# Interface mutations in a minibinder against an invertebrate-type lysozyme

The target was invertebrate-type lysozyme 6-like isoform X1 from the leafhopper Macrosteles quadrilineatus. Its binding site combined a segment near the N-terminus, an aspartate-rich loop, and the acidic end of a helix with the loop that followed it.

Target sequence, which may cover only part of the protein: MKRILVLVCLIYFSKAVYTKEHSQLVSEECLDCLCQLLTKCDLYRGCQNGDCGPFGVTMPFWEDAVGIQDQDGAKRNDPKLISEYEKCATDLICTTKAIQNYMELYKRDCNKDGVIDCLDFAAIHTQGPTGCLNQPFPEKKKNFMENCLEENMSGIYSVKMRELAELETVQQLQGDMSQCQYP

Starting sequence of the 65-residue minibinder: MAFDPSRRADAEDFFAFLAERRPDVAGLTEADVEEVLRERRPGYTDKAYRRYARFLLRRLRRLLA

In the starting model, binder R7 and R8 lay against the target segment spanning H22 to E29. Binder Y44, T45 and the early turns of helix 3 met the target loop from N111 to D117, while the later turns faced target L149 to N152. Each design was made from the best design so far and compared with it. All structures and binding effects were computed rather than measured, and may be mistaken.

## Helix 3 opposite target L149 to N152

Put simply, R58Y was predicted to make the binder hold the target far less tightly. In helix 3, binder R58 had rested against target E150 and formed a salt bridge with it. Tyrosine kept the packing but had no charge to offer the carboxylate. The binder also shifted, and its R62 lost both packing and a salt bridge with E150, suggesting that the damage spread beyond the mutated position. The starting design was retained.

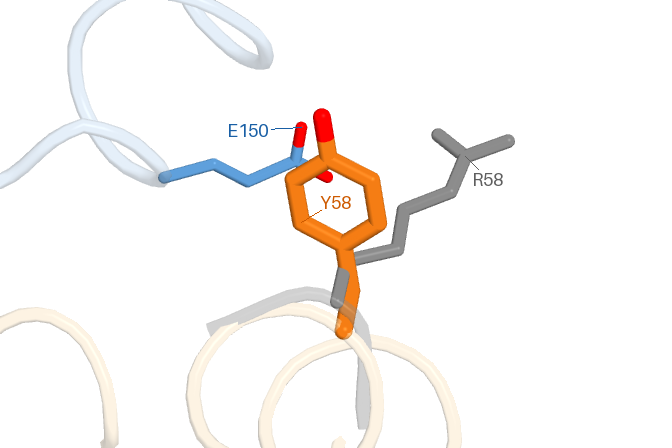
R58Y beside target E150, with the old side chain in gray, the new one in orange and the target in blue. These views use one predicted model apiece and draw its polar contacts as dashes; the discussion ignores those that don't recur across predictions.

F55M appeared beneficial to predicted binding and was carried forward. Binder F55, in helix 3, had packed against target L149 and E150, which methionine only grazed. Elsewhere, binder A48 gained packing with target V115, and binder R59 gained hydrogen bonds with target E151 and N152, although some other contacts with E151 and N152 disappeared. The flexible side chain may have let the helix settle more favorably than the rigid ring had.

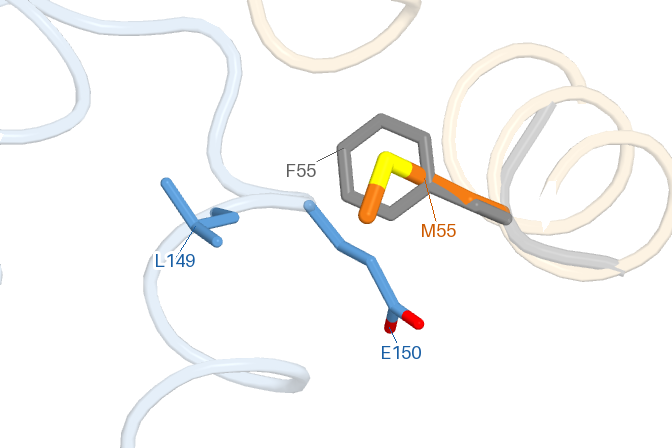
F55M near target L149 and E150, with the old binder laid onto the new pose.

The R59K variant was expected to bind more strongly than the best design so far, and replaced it. Like arginine, lysine at this helix 3 position lay against target E150 and hydrogen-bonded to N152 and the backbone of E151. The mutation preserved a positive charge beside an acidic surface, but the unchanged contacts did not explain the gain.

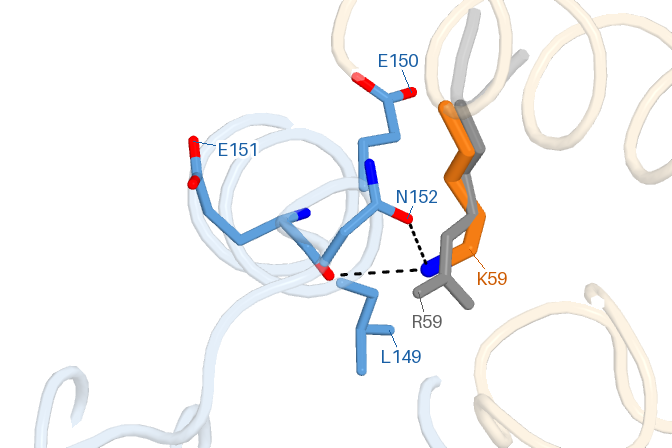
R59K with target L149, E150, E151 and N152.

## Helix 1 at the edge of the site

For E12A, the finding was that modelled binding held steady. Neither glutamate nor alanine at this helix 1 position made a lasting contact with the target, so the charge was probably unimportant to the interface. Binder A48 lost its packing with target V115 at no evident cost. The mutation was not kept.

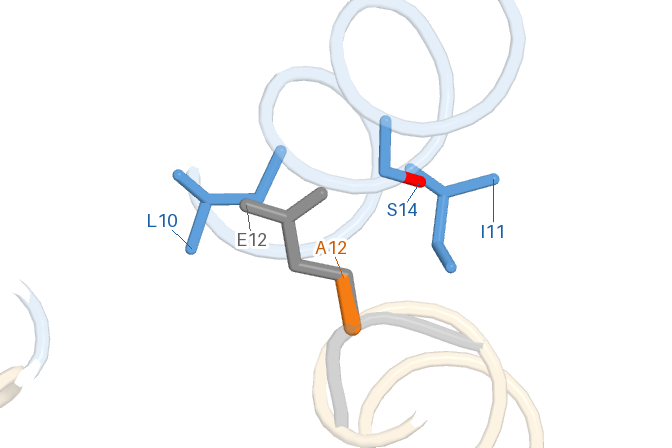
E12A with target L10, I11 and S14, the old binder being superimposed on the new pose.

The sequence containing A9E bound with about the same tightness in the prediction. Binder A9, also in helix 1, had no persistent partner, and the longer glutamate merely brushed target H22. Binder R8 gained a hydrogen bond to target S154, but these peripheral additions seemed to count for little, and A9 was retained.

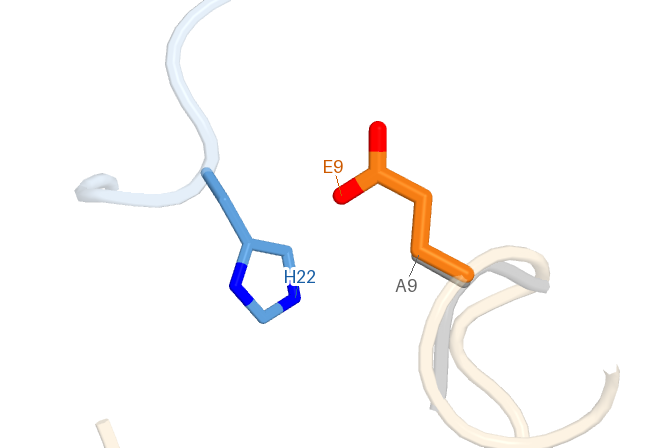
A9E beside target H22.

## Helix 3 across the acidic patches

In short, R51Q made the modelled binder attach far less tightly and was set aside. Binder R51, in helix 3, had formed salt bridges with target D113 and D117 and leaned on L119. With glutamine the binder adopted a different pose, in which Q51 packed against target T58 and hydrogen-bonded to it and to the backbone of H125. A shorter, neutral amide apparently could not hold the helix at the aspartate-rich loop.

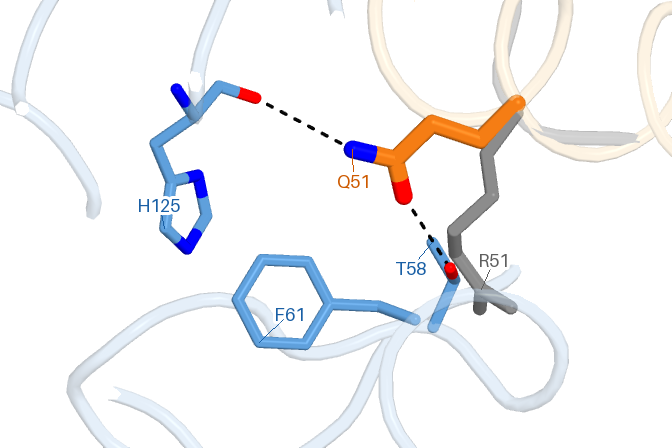
R51Q with target T58, F61 and H125, showing the old binder overlaid on the new pose.

R58Y, now in the design carrying F55M and R59K, appeared highly detrimental to predicted binding and was discarded. Tyrosine again touched target E150 without replacing the salt bridge. Neighboring binder K59 gained a hydrogen bond to the backbone of target L149, but lost its bond to the E151 backbone and the bond from its own backbone to N152. Binder D4 also came close to target D117, a potentially repulsive pairing.

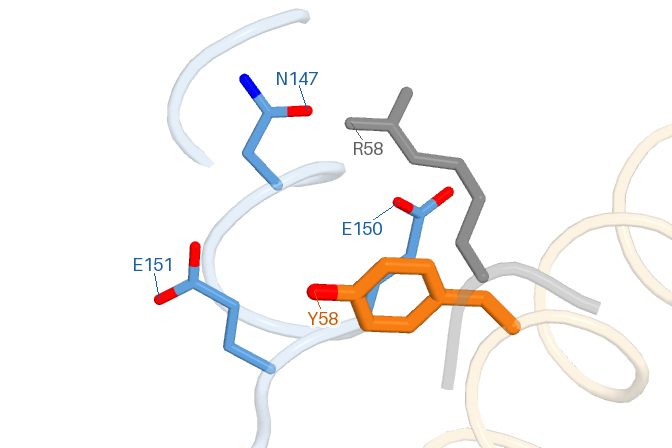
R58Y with target N147, E150 and E151.

## The binder loop facing target V115

The variant combining F17Y and Y44F was predicted to bind more strongly than the best design so far, and both mutations were carried forward. Binder position 17, in helix 1, had no stable target contact with either side chain. At loop position 44, phenylalanine packed against target V115 as tyrosine had, while elsewhere binder M55 lost its packing with target L149. Removing a hydroxyl may have suited the nonpolar valine, but neither mutation was tested alone, so neither could be given the credit.

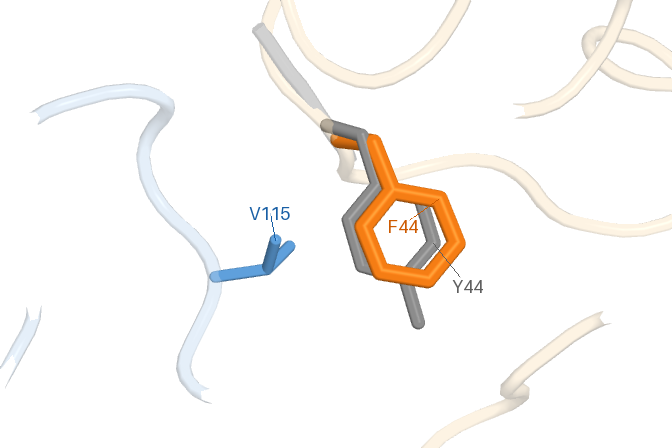
Y44F beside target V115.

## Charge pairs across the site

For R58Y on this updated background, the result was that computed binding deteriorated sharply. Packing with target E150 survived, but the salt bridge did not, and binder K59 lost its hydrogen bonds with target E151 and N152. New packing by binder M1 and M55 did not compensate, and R58 was retained. The agreement across backgrounds suggested that E150 needed an opposite charge here as well as a surface to rest on.

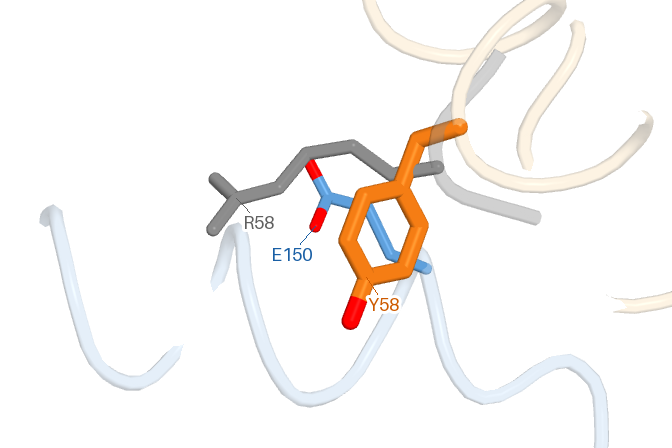
R58Y next to target E150.

The sequence containing R8P bound far more loosely in the model and was dropped. In helix 1, binder R8 had engaged target E29 through packing, a salt bridge and a backbone hydrogen bond. Proline, which has neither a charge nor a backbone amide hydrogen, kept only the packing. The salt bridge from binder R62 to target E150 was also lost. These losses probably outweighed any relief from removing a positive charge near target R162.

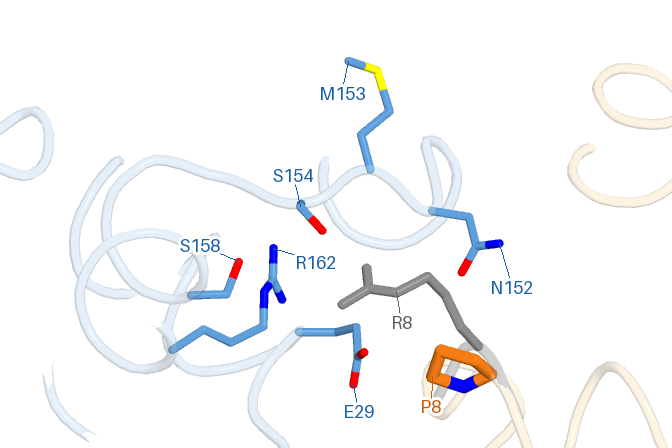
R8P with target E29, N152, M153, S154, S158 and R162.

Put plainly, R62E was predicted to loosen the binder's grip greatly, and it was not adopted. Near the end of helix 3, binder R62 had formed salt bridges with target E150 and E151 and a hydrogen bond with N147. Glutamate made only a hydrogen bond to the backbone of target N152, and the binder's N-terminal contacts rearranged. Reversing the charge likely turned attraction to this acidic patch into repulsion.

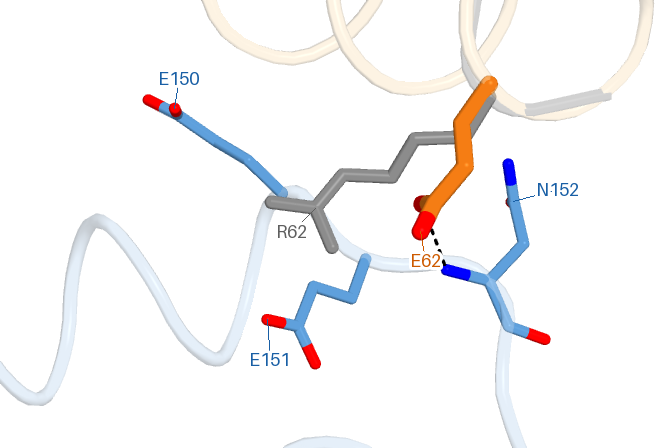
R62E near target E150, E151 and N152, with the old binder laid onto the new pose.

R51Q, retested with F17Y and Y44F present, appeared severely detrimental to modelled binding. The salt bridges with target D113 and D117 and the packing with L119 vanished as the binder again changed pose. This time Q51 lay against target Q36 and I156 and hydrogen-bonded to the I156 backbone. That glutamine landed in different places on different backgrounds supported a positioning role for R51, which was kept.

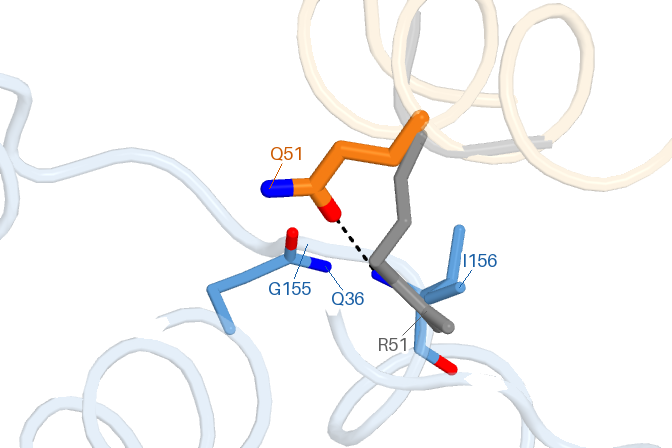
R51Q near target Q36, G155 and I156, with the old binder superimposed on the new pose.

## The binder loops and helix 3 around target V115

The variant with M1L and F44M was expected to bind on par with the best design so far and was not taken further. At the binder's N-terminus, leucine packed against target S23, whereas methionine had only skimmed H22, Q24 and L25. At position 44, methionine made fainter contact with target V115 than phenylalanine had, and binder R8 lost its packing with target E29. The mutations may each have been neutral or may have offset one another.

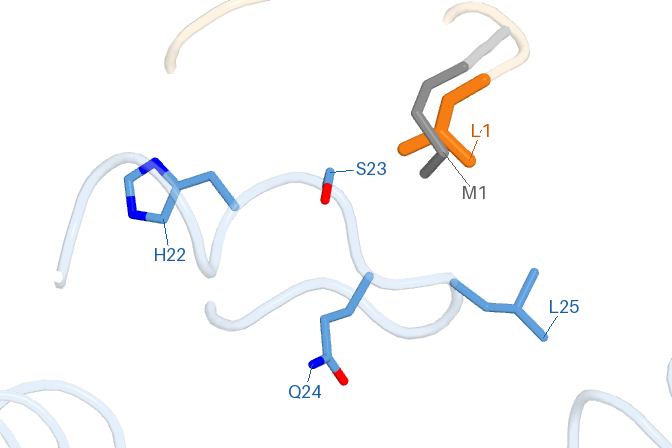
M1L with target H22, S23, Q24 and L25.

The outcome for Y52Q was that predicted binding fell steeply, so Y52 stayed. This helix 3 tyrosine had packed against target V115 and hydrogen-bonded to D117. The glutamine variant could not be placed reliably, leaving its contacts unknown. Although glutamine can form hydrogen bonds, it presumably lacked the reach and broad ring surface that let tyrosine serve both neighbors.

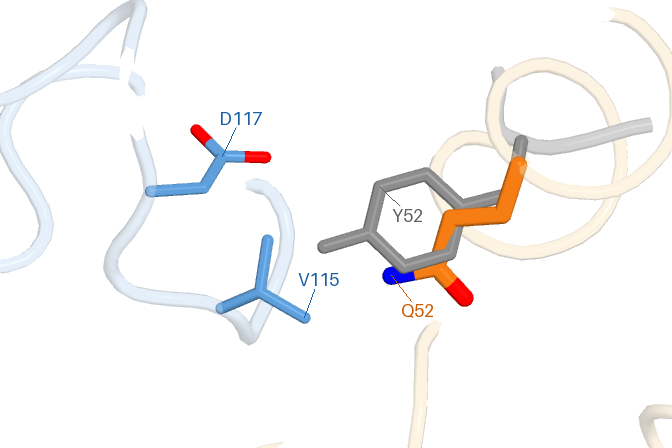
Y52Q with target V115 and D117.

The sequence containing D4E and A48R was computed to bind far more loosely and was rejected. Binder D4, in the N-terminal loop, had made glancing contact with target D117, and binder A48, in helix 3, had sat against target V115. No dependable pose emerged for the variant. Arginine may have been too bulky despite the nearby aspartates, but its effect could not be separated from that of D4E.

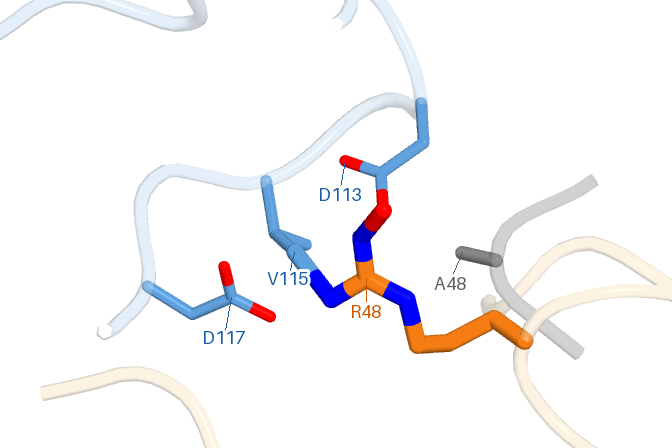
A48R with target D113, V115 and D117.

In brief, Y52E made the binder much less adherent in the prediction and was not kept. The model settled on no trustworthy arrangement to replace the tyrosine's contacts with target V115 and D117. Glutamate might have been repelled by D117, but neutral glutamine had also fared badly, making loss of the tyrosine's ring and hydroxyl the simpler shared explanation.

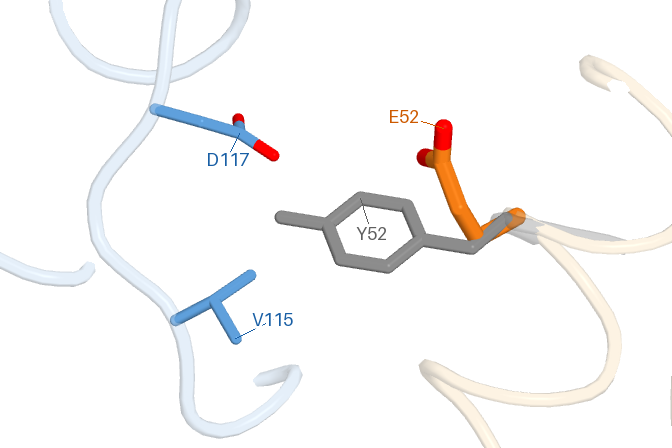
Y52E near target V115 and D117, with the variant laid onto the earlier design's pose.

A48I together with L63S appeared strongly detrimental to predicted binding, and neither was retained. Isoleucine kept the packing with target V115 and extended it to D113, while serine, at the far end of helix 3, gave up leucine's contact with target N152. Binder S6 moved from target L149 to S27, and binder R7 lost its hydrogen bonds to the backbone of target Q24 and L25. Crowding at position 48, loss of the helix-favoring leucine, or both could have been responsible.

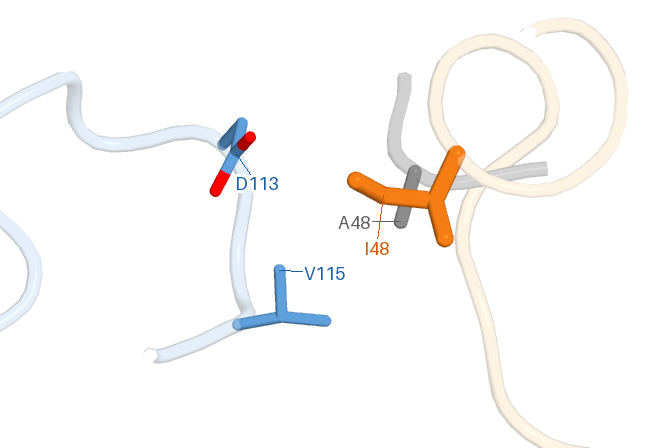
A48I with target D113 and V115.

## The interface as a whole

The best design overall carried F17Y, Y44F, F55M and R59K. It was predicted to bind far better than the starting design, and its interface was modelled with confidence.

Final sequence: MAFDPSRRADAEDFFAYLAERRPDVAGLTEADVEEVLRERRPGFTDKAYRRYARMLLRKLRRLLA

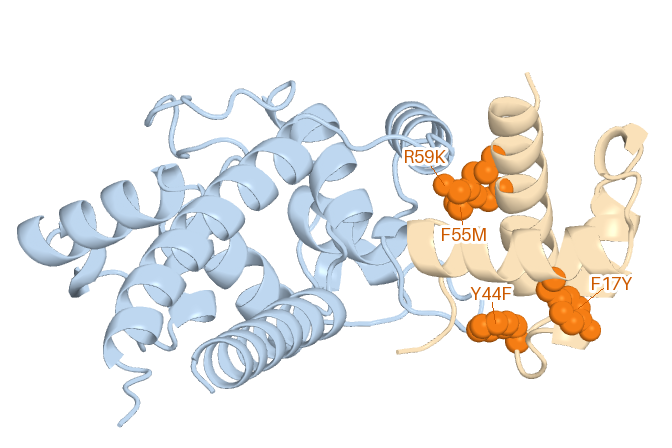
The final complex, with the target in pale blue, the binder in pale orange and side chains that differ from the start as orange spheres.

The predictions favored a binder that met this acidic site with long, positively charged side chains. Binder R8 paired with target E29, R51 with target D113 and D117, R58 with target E150, and R62 with target E150 and E151. At binder position 59, lysine was preferred to arginine, and at position 55, flexible methionine was preferred to phenylalanine. Around target V115, the favored arrangement was a tyrosine at binder position 52 that also reached target D117, a small residue at 48 and a nonpolar residue at 44, although the evidence for 44 and 48 came only from paired mutations.

The predictions argued against neutralizing or reversing the salt-bridging arginines and against replacing Y52 with a shorter polar or acidic side chain. More tentatively, they disfavored enlarging A48 or giving up L63. Changes at binder positions 9 and 12, on the margin of the site, made little difference. Every predicted gain came from conservative mutations that left the charge pairs and Y52 in place.